Side-chain swaps in a minibinder against a Fonsecaea EthD domain-containing protein

The starting design is a 74-residue minibinder that lays its strands against a helical face of the target, an EthD domain-containing protein from Fonsecaea, and reaches in toward the target's sheet with the tail of its own helix. The structures and effects described here are expectations from a structure prediction model, not measurements, and real binding may differ.

Target sequence, possibly one domain of the protein: MVYRVINLVYRSPNMTPEQFRHHYETVHAPLAVECTDPRNAPLSYTRRYVVDTGARPRGIAAPDFDCIAELTFRDEATWLRYLEGLTTGENGKRIAEDSLIFQRAAEAKLSAMELEETTVLSAETS

Starting binder sequence: GSNMEIEVDVNDDGEPVYRVTVYVKSGEEYVIEFVRESILDIEYTISDVEDPDTLEELEEKAEEAINIFYSLVV

This is the structural model for those sequences.
């Protein structure tokens, strides 16, 4: 069992998709790591960027977000200590200020949950 | 939603203070100030509002905005 935090992120209107990805990967995510006490670090922190690749089947909606940010923690308590560290003092200010440069924070959709994860392999493995 | 302006500052205790500028139906501008009391408790302050209907509208906007602040660090 792990604790998962998922955020649907919307790029700033002042940035192209490439500028948004570059900033997130080279400024914001490293800043979050720098500001994090290693004892509260997530097991993983991934960003999955929407790429416009063409057609979708009729009736399938295109996403309106630009990135799925996903953090995985061993438990909720670790997530809450991570969150407290990044919302307190000078680190909280630094992270919030940077976030407001590259994303539309009012549009973001954050979810946090305990979950169990299973995988089905459809390809032959022999 | 997308018409909110968000600013961040640090108060005398060294804690981030988040100021959200909002507009009510009358077109008037108000600032709602948010501060984290604990990790699970974000408090907000709405000052200098005498009209009960305006205060209720601002309180609704404040409740809708609370979760934004957690997304800033992800």
């Amino acid at each position: 069992m792990v604790y998962r935090v998922i955020n649907l992120v919307y790029r700033s209107p002042n940035m192209t998709p490439e500028q948004f990805r570059h900033h997130y990967e080279t400024v914001h995510a490293p800043l979050a790591v720098e500001c994090t006490d290693p004892r509260n670090a997530p097991l993983s922190y991934t960003r999955r960027y929407v790429v416009d690749t063409g057609a979708r089947p009729r009736g399938i909606a295109a996403p309106d977000f630009d990135c799925i940010a996903e953090l995985t923690f061993r438990d909720e308590a670790t997530w809450l200590r991570y969150l407290e560290g990044l919302t307190t003092g000078e680190n909280g200010k630094r992270i919030a200020e940077d976030s407001l440069i590259f994303q539309r924070a009012a549009e973001a959709k954050l979810s946090a949950m305990e979950l169990e994860e299973t995988t089905v392999l459809s390809a032959e493995t022999s | 939603g997308s018409n909110m302006e968000i600013e961040v500052d640090v108060n005398d205790d060294g804690e981030p203070v988040y100021r959200v500028t909002v507009y009510v139906k009358s077109g008037e501008e108000y600032v709602i100030e948010f501060v984290r009391e604990s990790i699970l408790d974000i408090e907000y302050t709405i000052s200098d509002v005498e009209d009960p209907d305006t205060l209720e509208e601002l309180e609704e906007k404040a409740e809708e905005a609370i979760n934004i602040f957690y997304s800033l660090v992800v």

Along the binder's first strand, Ile6 rests on target Leu100 and Ala105, Val8 on target Ala96 and Glu97, and Val10 on target Lys93. Binder Pro16 covers target Thr87, Thr88 and Gly92, binder Arg36 hydrogen-bonds to that same Thr88, and binder Ile39 meets target Leu83 and Glu84. The binder's helix contributes Ile68, Tyr70, Leu72 and Val73. Its terminal Val74 sits against target Asn7 and Leu71, with its backbone hydrogen-bonded to target Tyr24 and Tyr45. Each swap is made in the binder, on the running best.

Trial 1. Carrying proline in place of Ser71, the binder is predicted to bind less well than the starting design. The serine lies in the binder's helix and only grazes target Asn7, Gln103, Ala105, Ala108 and Leu110. With proline there is no reliable placement of the binder to inspect. Proline lacks the amide hydrogen a helix uses, so it may distort the turn leading into the tail.

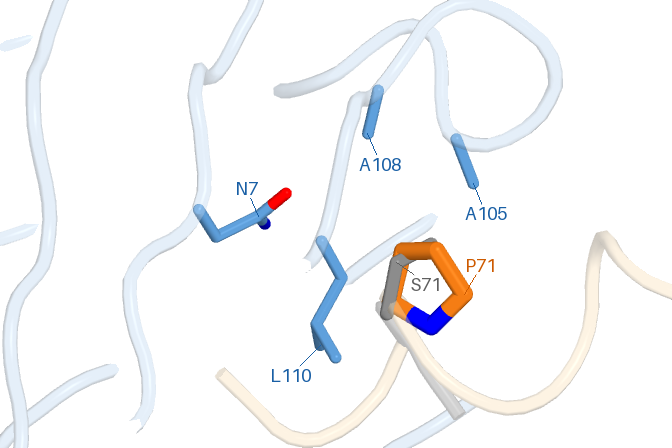
Proline (orange) in place of binder Ser71 (gray), with target Asn7, Ala105, Ala108 and Leu110 in blue. Throughout, dashed lines are the polar contacts of just the one model drawn; the text counts only contacts that most of the models share.

Trial 2. Incorporating alanine in place of Val74 is expected to leave affinity about where it was. Alanine keeps target Asn7 and the backbone bond to target Tyr24, but lets go of target Leu71 and Tyr45. Binder Leu72 also loses target Ser99 and Leu100, while binder Val73 picks up target Trp79 and Tyr82. The gains may offset the losses, and the swap is not kept.

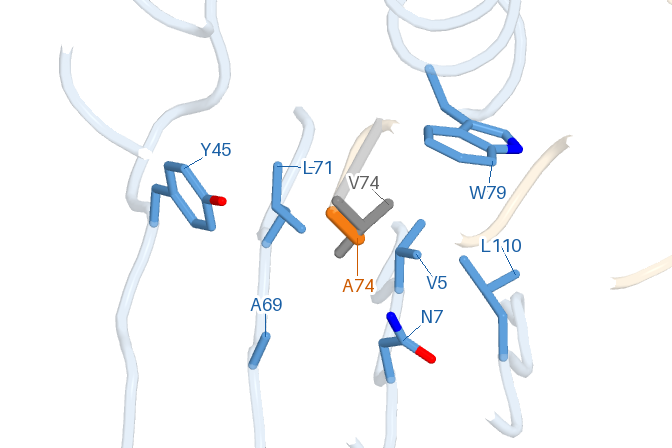
Alanine in place of binder Val74, with target residues including Asn7, Tyr45, Leu71 and Trp79.

Trial 3. Isoleucine in place of Val74 is, by prediction, probably a neutral change. It preserves the valine's contacts, and its extra carbon brings it up to target Trp79. So modest an addition of nonpolar surface seems to count for little, and the starting design remains the running best.

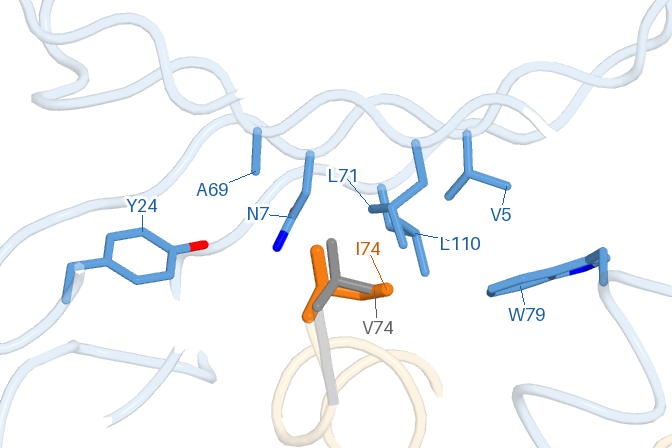
Isoleucine in place of binder Val74, with target residues including Asn7, Tyr24, Leu71 and Trp79.

Trial 4. Carrying phenylalanine in place of Val74, the binder improves in predicted binding and becomes the running best. The ring retains target Asn7 and Leu71 and extends to Val5 and Leu110 on the target's strands, although the backbone bond to target Tyr45 goes. Elsewhere, binder Tyr18 settles onto target Ala96. I read this as a largely hydrophobic pocket that the smaller aliphatic side chains leave partly empty.

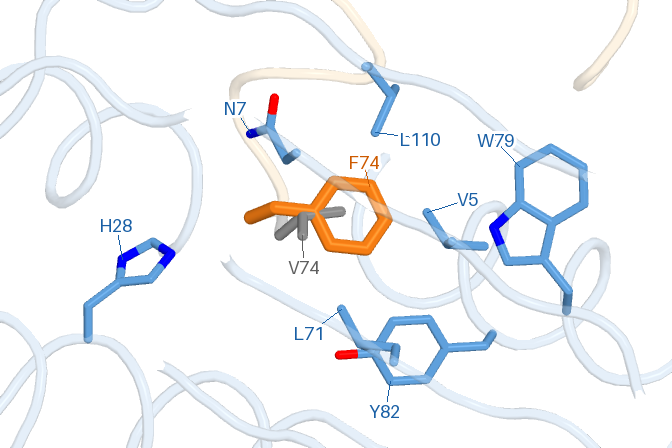
Phenylalanine in place of binder Val74, with target residues including Val5, Asn7, Leu71 and Leu110.

Trial 5. Incorporating tyrosine in place of Ser2 makes little difference to computed affinity. This loop residue had a backbone hydrogen bond to target Glu107, whereas the tyrosine finds no lasting partner on the target. That bond appears dispensable, and serine stays.

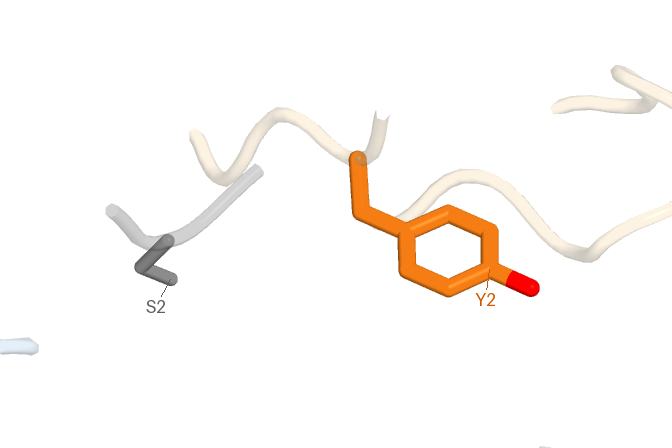
Tyrosine in place of binder Ser2, with the old binder laid onto the new pose and no target residue near enough to draw.

Trial 6. Valine in place of Pro16 probably makes a better binder, as modelled, and is carried forward. Valine stays on target Thr88 and Gly92 but gives up target Gly89. That glycine trades a hydrogen bond from binder Glu15 for a backbone-to-backbone bond with binder Gly14, and also meets binder Val10. Valine generally suits a strand better than proline, and it may let this stretch settle differently against the target's loop.

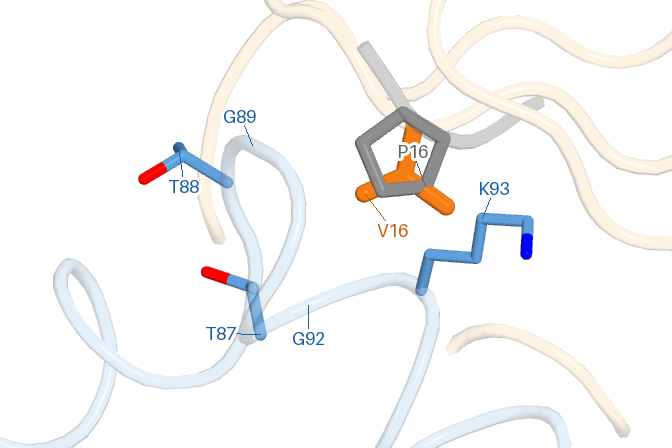
Valine in place of binder Pro16, beside target Thr87, Thr88, Gly89, Gly92 and Lys93.

Trial 7. Carrying tyrosine in place of Val8, the binder is severely impaired in predicted binding relative to the running best. The valine fits against Lys93, Ala96 and Glu97 on a target helix, while the tyrosine variant yields no trustworthy complex. Most likely the strand and helix lie too close here to admit a large ring.

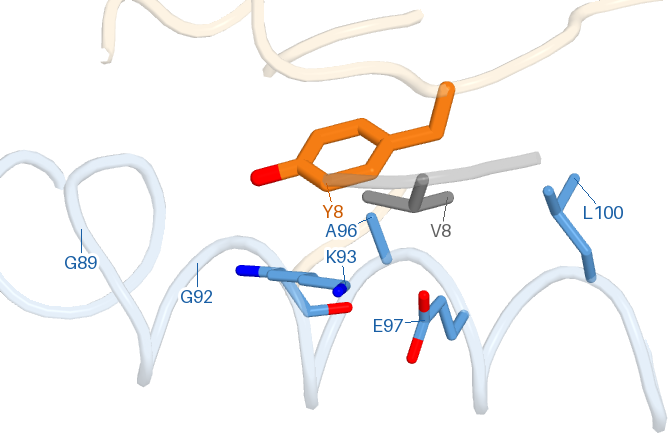
Tyrosine in place of binder Val8, with target residues including Lys93, Ala96, Glu97 and Leu100.

Trial 8. Incorporating proline in place of Ile39 is not expected to alter affinity appreciably. Both residues lean on target Leu83 and Glu84. This binder loop apparently accommodates proline, whose ring can supply similar nonpolar contact. The running best keeps isoleucine.

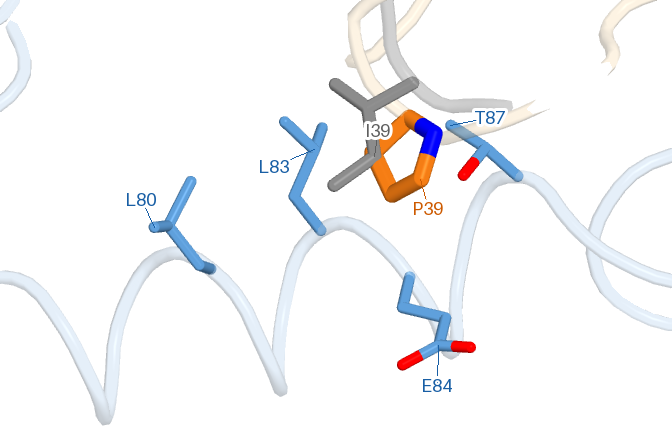
Proline in place of binder Ile39, beside target Leu80, Leu83, Glu84 and Thr87.

Trial 9. Methionine in place of Val10 is a likely gain in modelled binding, and it joins the running best. Its partners are still target Gly89, Glu90 and Lys93, so the local contacts do not explain the result. Farther off, binder Tyr70 regains target Leu83 and the backbone of binder Val73 bonds to target His28, while the bond between binder Gly14 and target Gly89 is lost. The longer, flexible side chain may allow a small reseating of the binder.

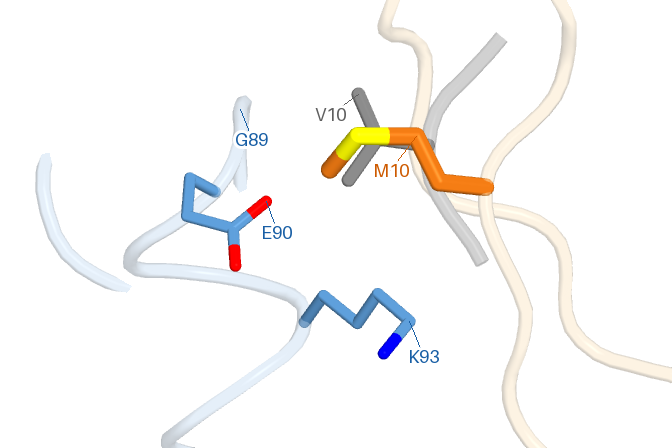
Methionine in place of binder Val10, beside target Gly89, Glu90 and Lys93.

Trial 10. Carrying glutamate in place of Val16, the binder is predicted to bind far worse than the running best. Valine lies on target Thr88 and Gly92, and with glutamate the binder can no longer be placed with any certainty. Packing over a glycine means approaching the backbone closely, where a carboxylate would probably shed water with little in return.

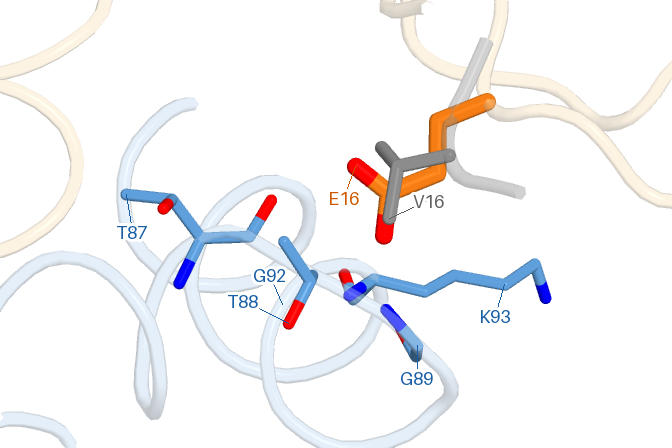
Glutamate in place of binder Val16, with target residues including Thr88, Gly89 and Gly92.

Trial 11. Incorporating proline in place of Val16, a return to the original residue, leaves expected affinity about the same. Proline covers target Thr88, Gly89 and Gly92, and binder Glu15 recovers its bond to the backbone of target Gly89. Valine's earlier advantage thus seems to depend on context, perhaps on the binder Gly14 bond that disappeared when Met10 arrived. Valine is retained.

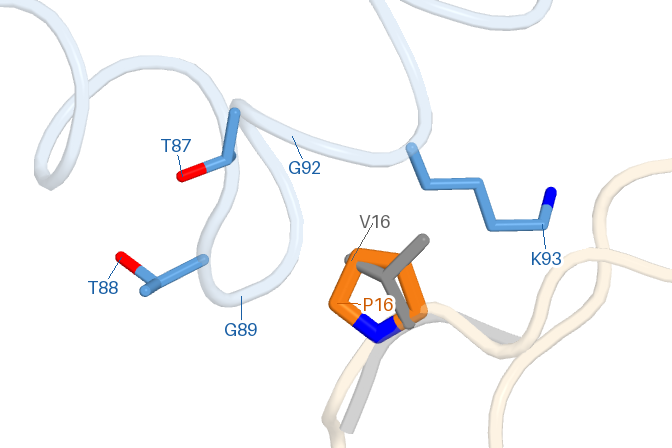
Proline in place of binder Val16, with target residues including Thr88, Gly89 and Gly92.

Trial 12. Glutamate in place of Arg36 probably makes a worse binder, according to the prediction, and is dropped. By now the arginine rests against target Thr87, and glutamate replaces that packing with a hydrogen bond to the same residue. An exposed hydrogen bond competes with water, so it may be poor compensation for arginine's longer aliphatic stem. The reversed charge could also matter.

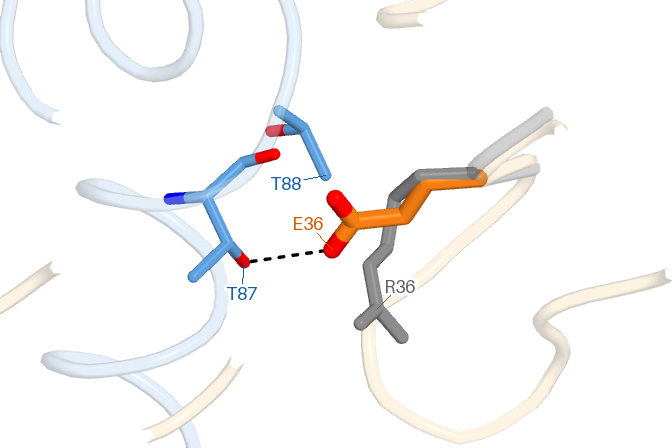
Glutamate in place of binder Arg36, beside target Thr87 and Thr88.

Trial 13. Carrying glycine in place of Ser71, the binder falls below the running best in computed binding. The serine's glancing contacts give way to a backbone hydrogen bond with target Gln103, and binder Phe74 gains target Tyr82, neither of which accounts for a loss. Glycine's flexibility may destabilize the end of the helix.

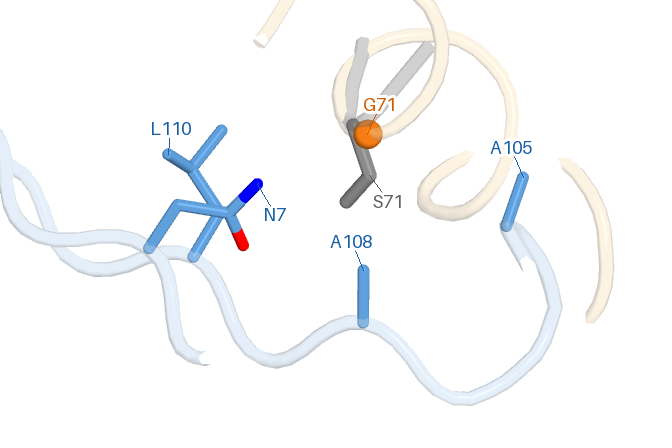
Glycine in place of binder Ser71, beside target Asn7, Ala105, Ala108 and Leu110.

Trial 14. Incorporating methionine in place of Arg36 is predicted to boost affinity, giving a new running best. Methionine lies on target Thr87 as arginine did, but without a charge. Nearby, binder Ile39 adds contact with target Leu80 and a backbone bond to target Glu84. Taken with the glutamate result, this suggests that the spot prefers uncharged, nonpolar packing.

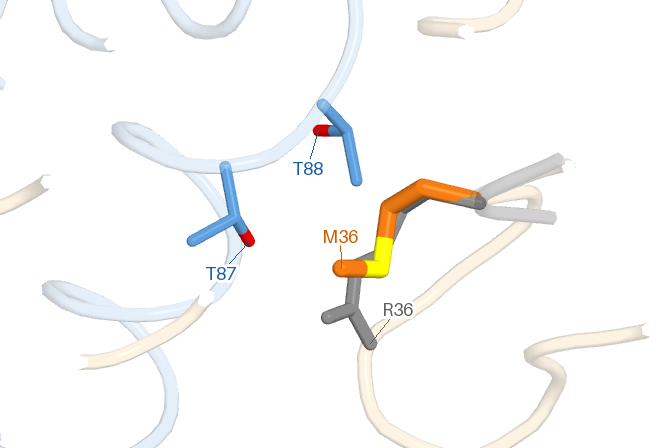
Methionine in place of binder Arg36, beside target Thr87 and Thr88.

Trial 15. Tyrosine in place of Phe74 is, as computed, probably better for binding, and it is kept. The ring still contacts target Val5, Asn7, Leu71 and Leu110, and the backbone bonds to target Tyr24 and Tyr45, the latter restored by this stage, both hold. Packing against target Trp79 becomes a hydrogen bond, and target Leu83 comes into contact. The hydroxyl seems to find a polar partner within an otherwise greasy pocket.

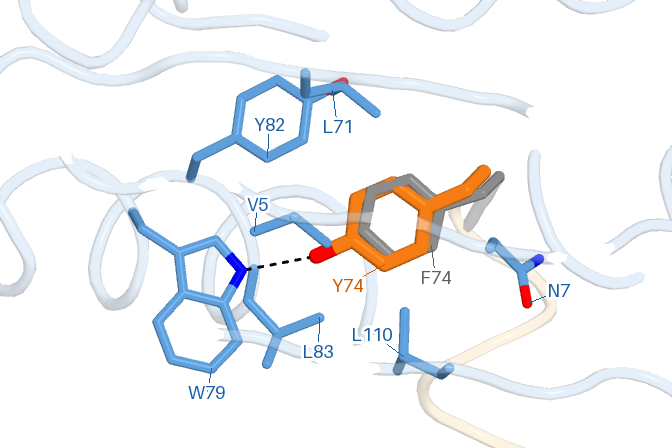
Tyrosine in place of binder Phe74, with target residues including Val5, Leu71, Trp79, Leu83 and Leu110.

Trial 16. Carrying glycine in place of Val8, the binder is expected to bind far more weakly than the running best. The packing on target Ala96 and Glu97 vanishes, leaving only a brush with target Leu100. Binder Met36 also loses target Thr87, and binder Tyr74 loses target Leu83. Glycine probably leaves a gap and loosens the strand. Since tyrosine also fares badly here, the position appears to have a narrow size range.

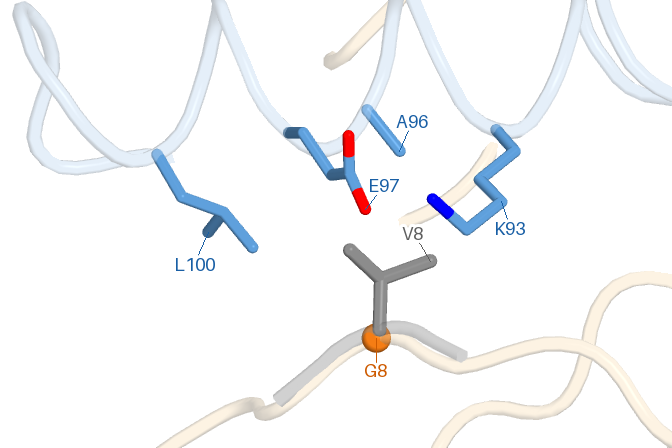
Glycine in place of binder Val8, beside target Lys93, Ala96, Glu97 and Leu100.

Trial 17. Incorporating tyrosine in place of Ser71 sharply reduces predicted affinity, so serine stays. The ring does reach target Leu110, but its neighbors pay: binder Tyr70 comes off target Leu83, and binder Leu72 off target Ala96 and Leu100. The bulk seems to wedge the helix away. Serine may suit this position by being small without the backbone penalties of glycine or proline.

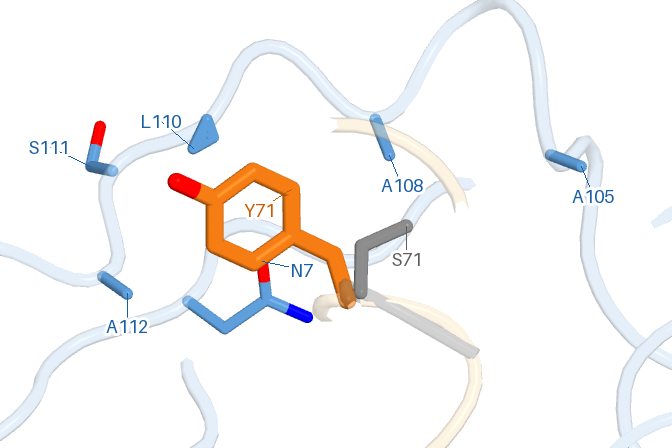
Tyrosine in place of binder Ser71, with target residues including Asn7, Ala105, Ala108 and Leu110.

The best design overall is the one from trial 15, which differs from the start by Met10, Val16, Met36 and Tyr74. It is predicted to bind far better than the starting design, and its interface is modelled with confidence.

Final binder sequence: GSNMEIEVDMNDDGEVVYRVTVYVKSGEEYVIEFVMESILDIEYTISDVEDPDTLEELEEKAEEAINIFYSLVY

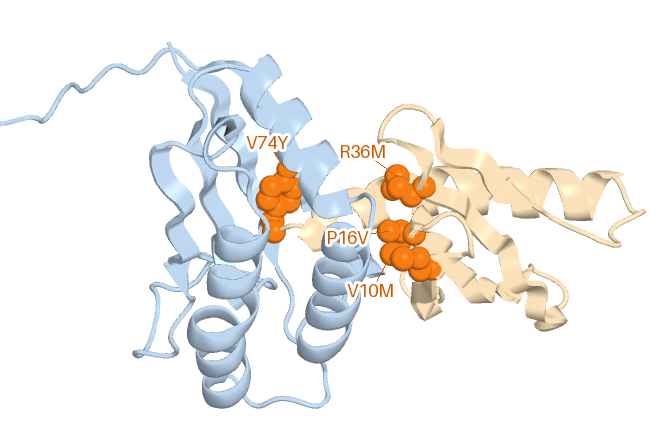
The whole final complex, with the target in pale blue, the binder in pale orange and the side chains that differ from the start as orange spheres.

For this target, the predictions favor an aromatic anchor at binder position 74, in the pocket lined by target Val5, Asn7, Leu71 and Leu110. Tyrosine does best of those tried, hydrogen-bonding to target Trp79 while its backbone engages target Tyr24 and Tyr45. Binder Ile68, Tyr70, Leu72 and Val73 provide the surrounding packing, though they were never varied. Along the target's helices and the loop between them, the predictions favor a compact valine at binder position 8, methionines at 10 and 36, valine or proline at 16, and isoleucine or proline at 39. They argue against glutamate at binder positions 16 and 36, against either glycine or a bulky ring at 8 and 71, and against proline at 71, where a small serine is preferred even though it makes only light contact with the target.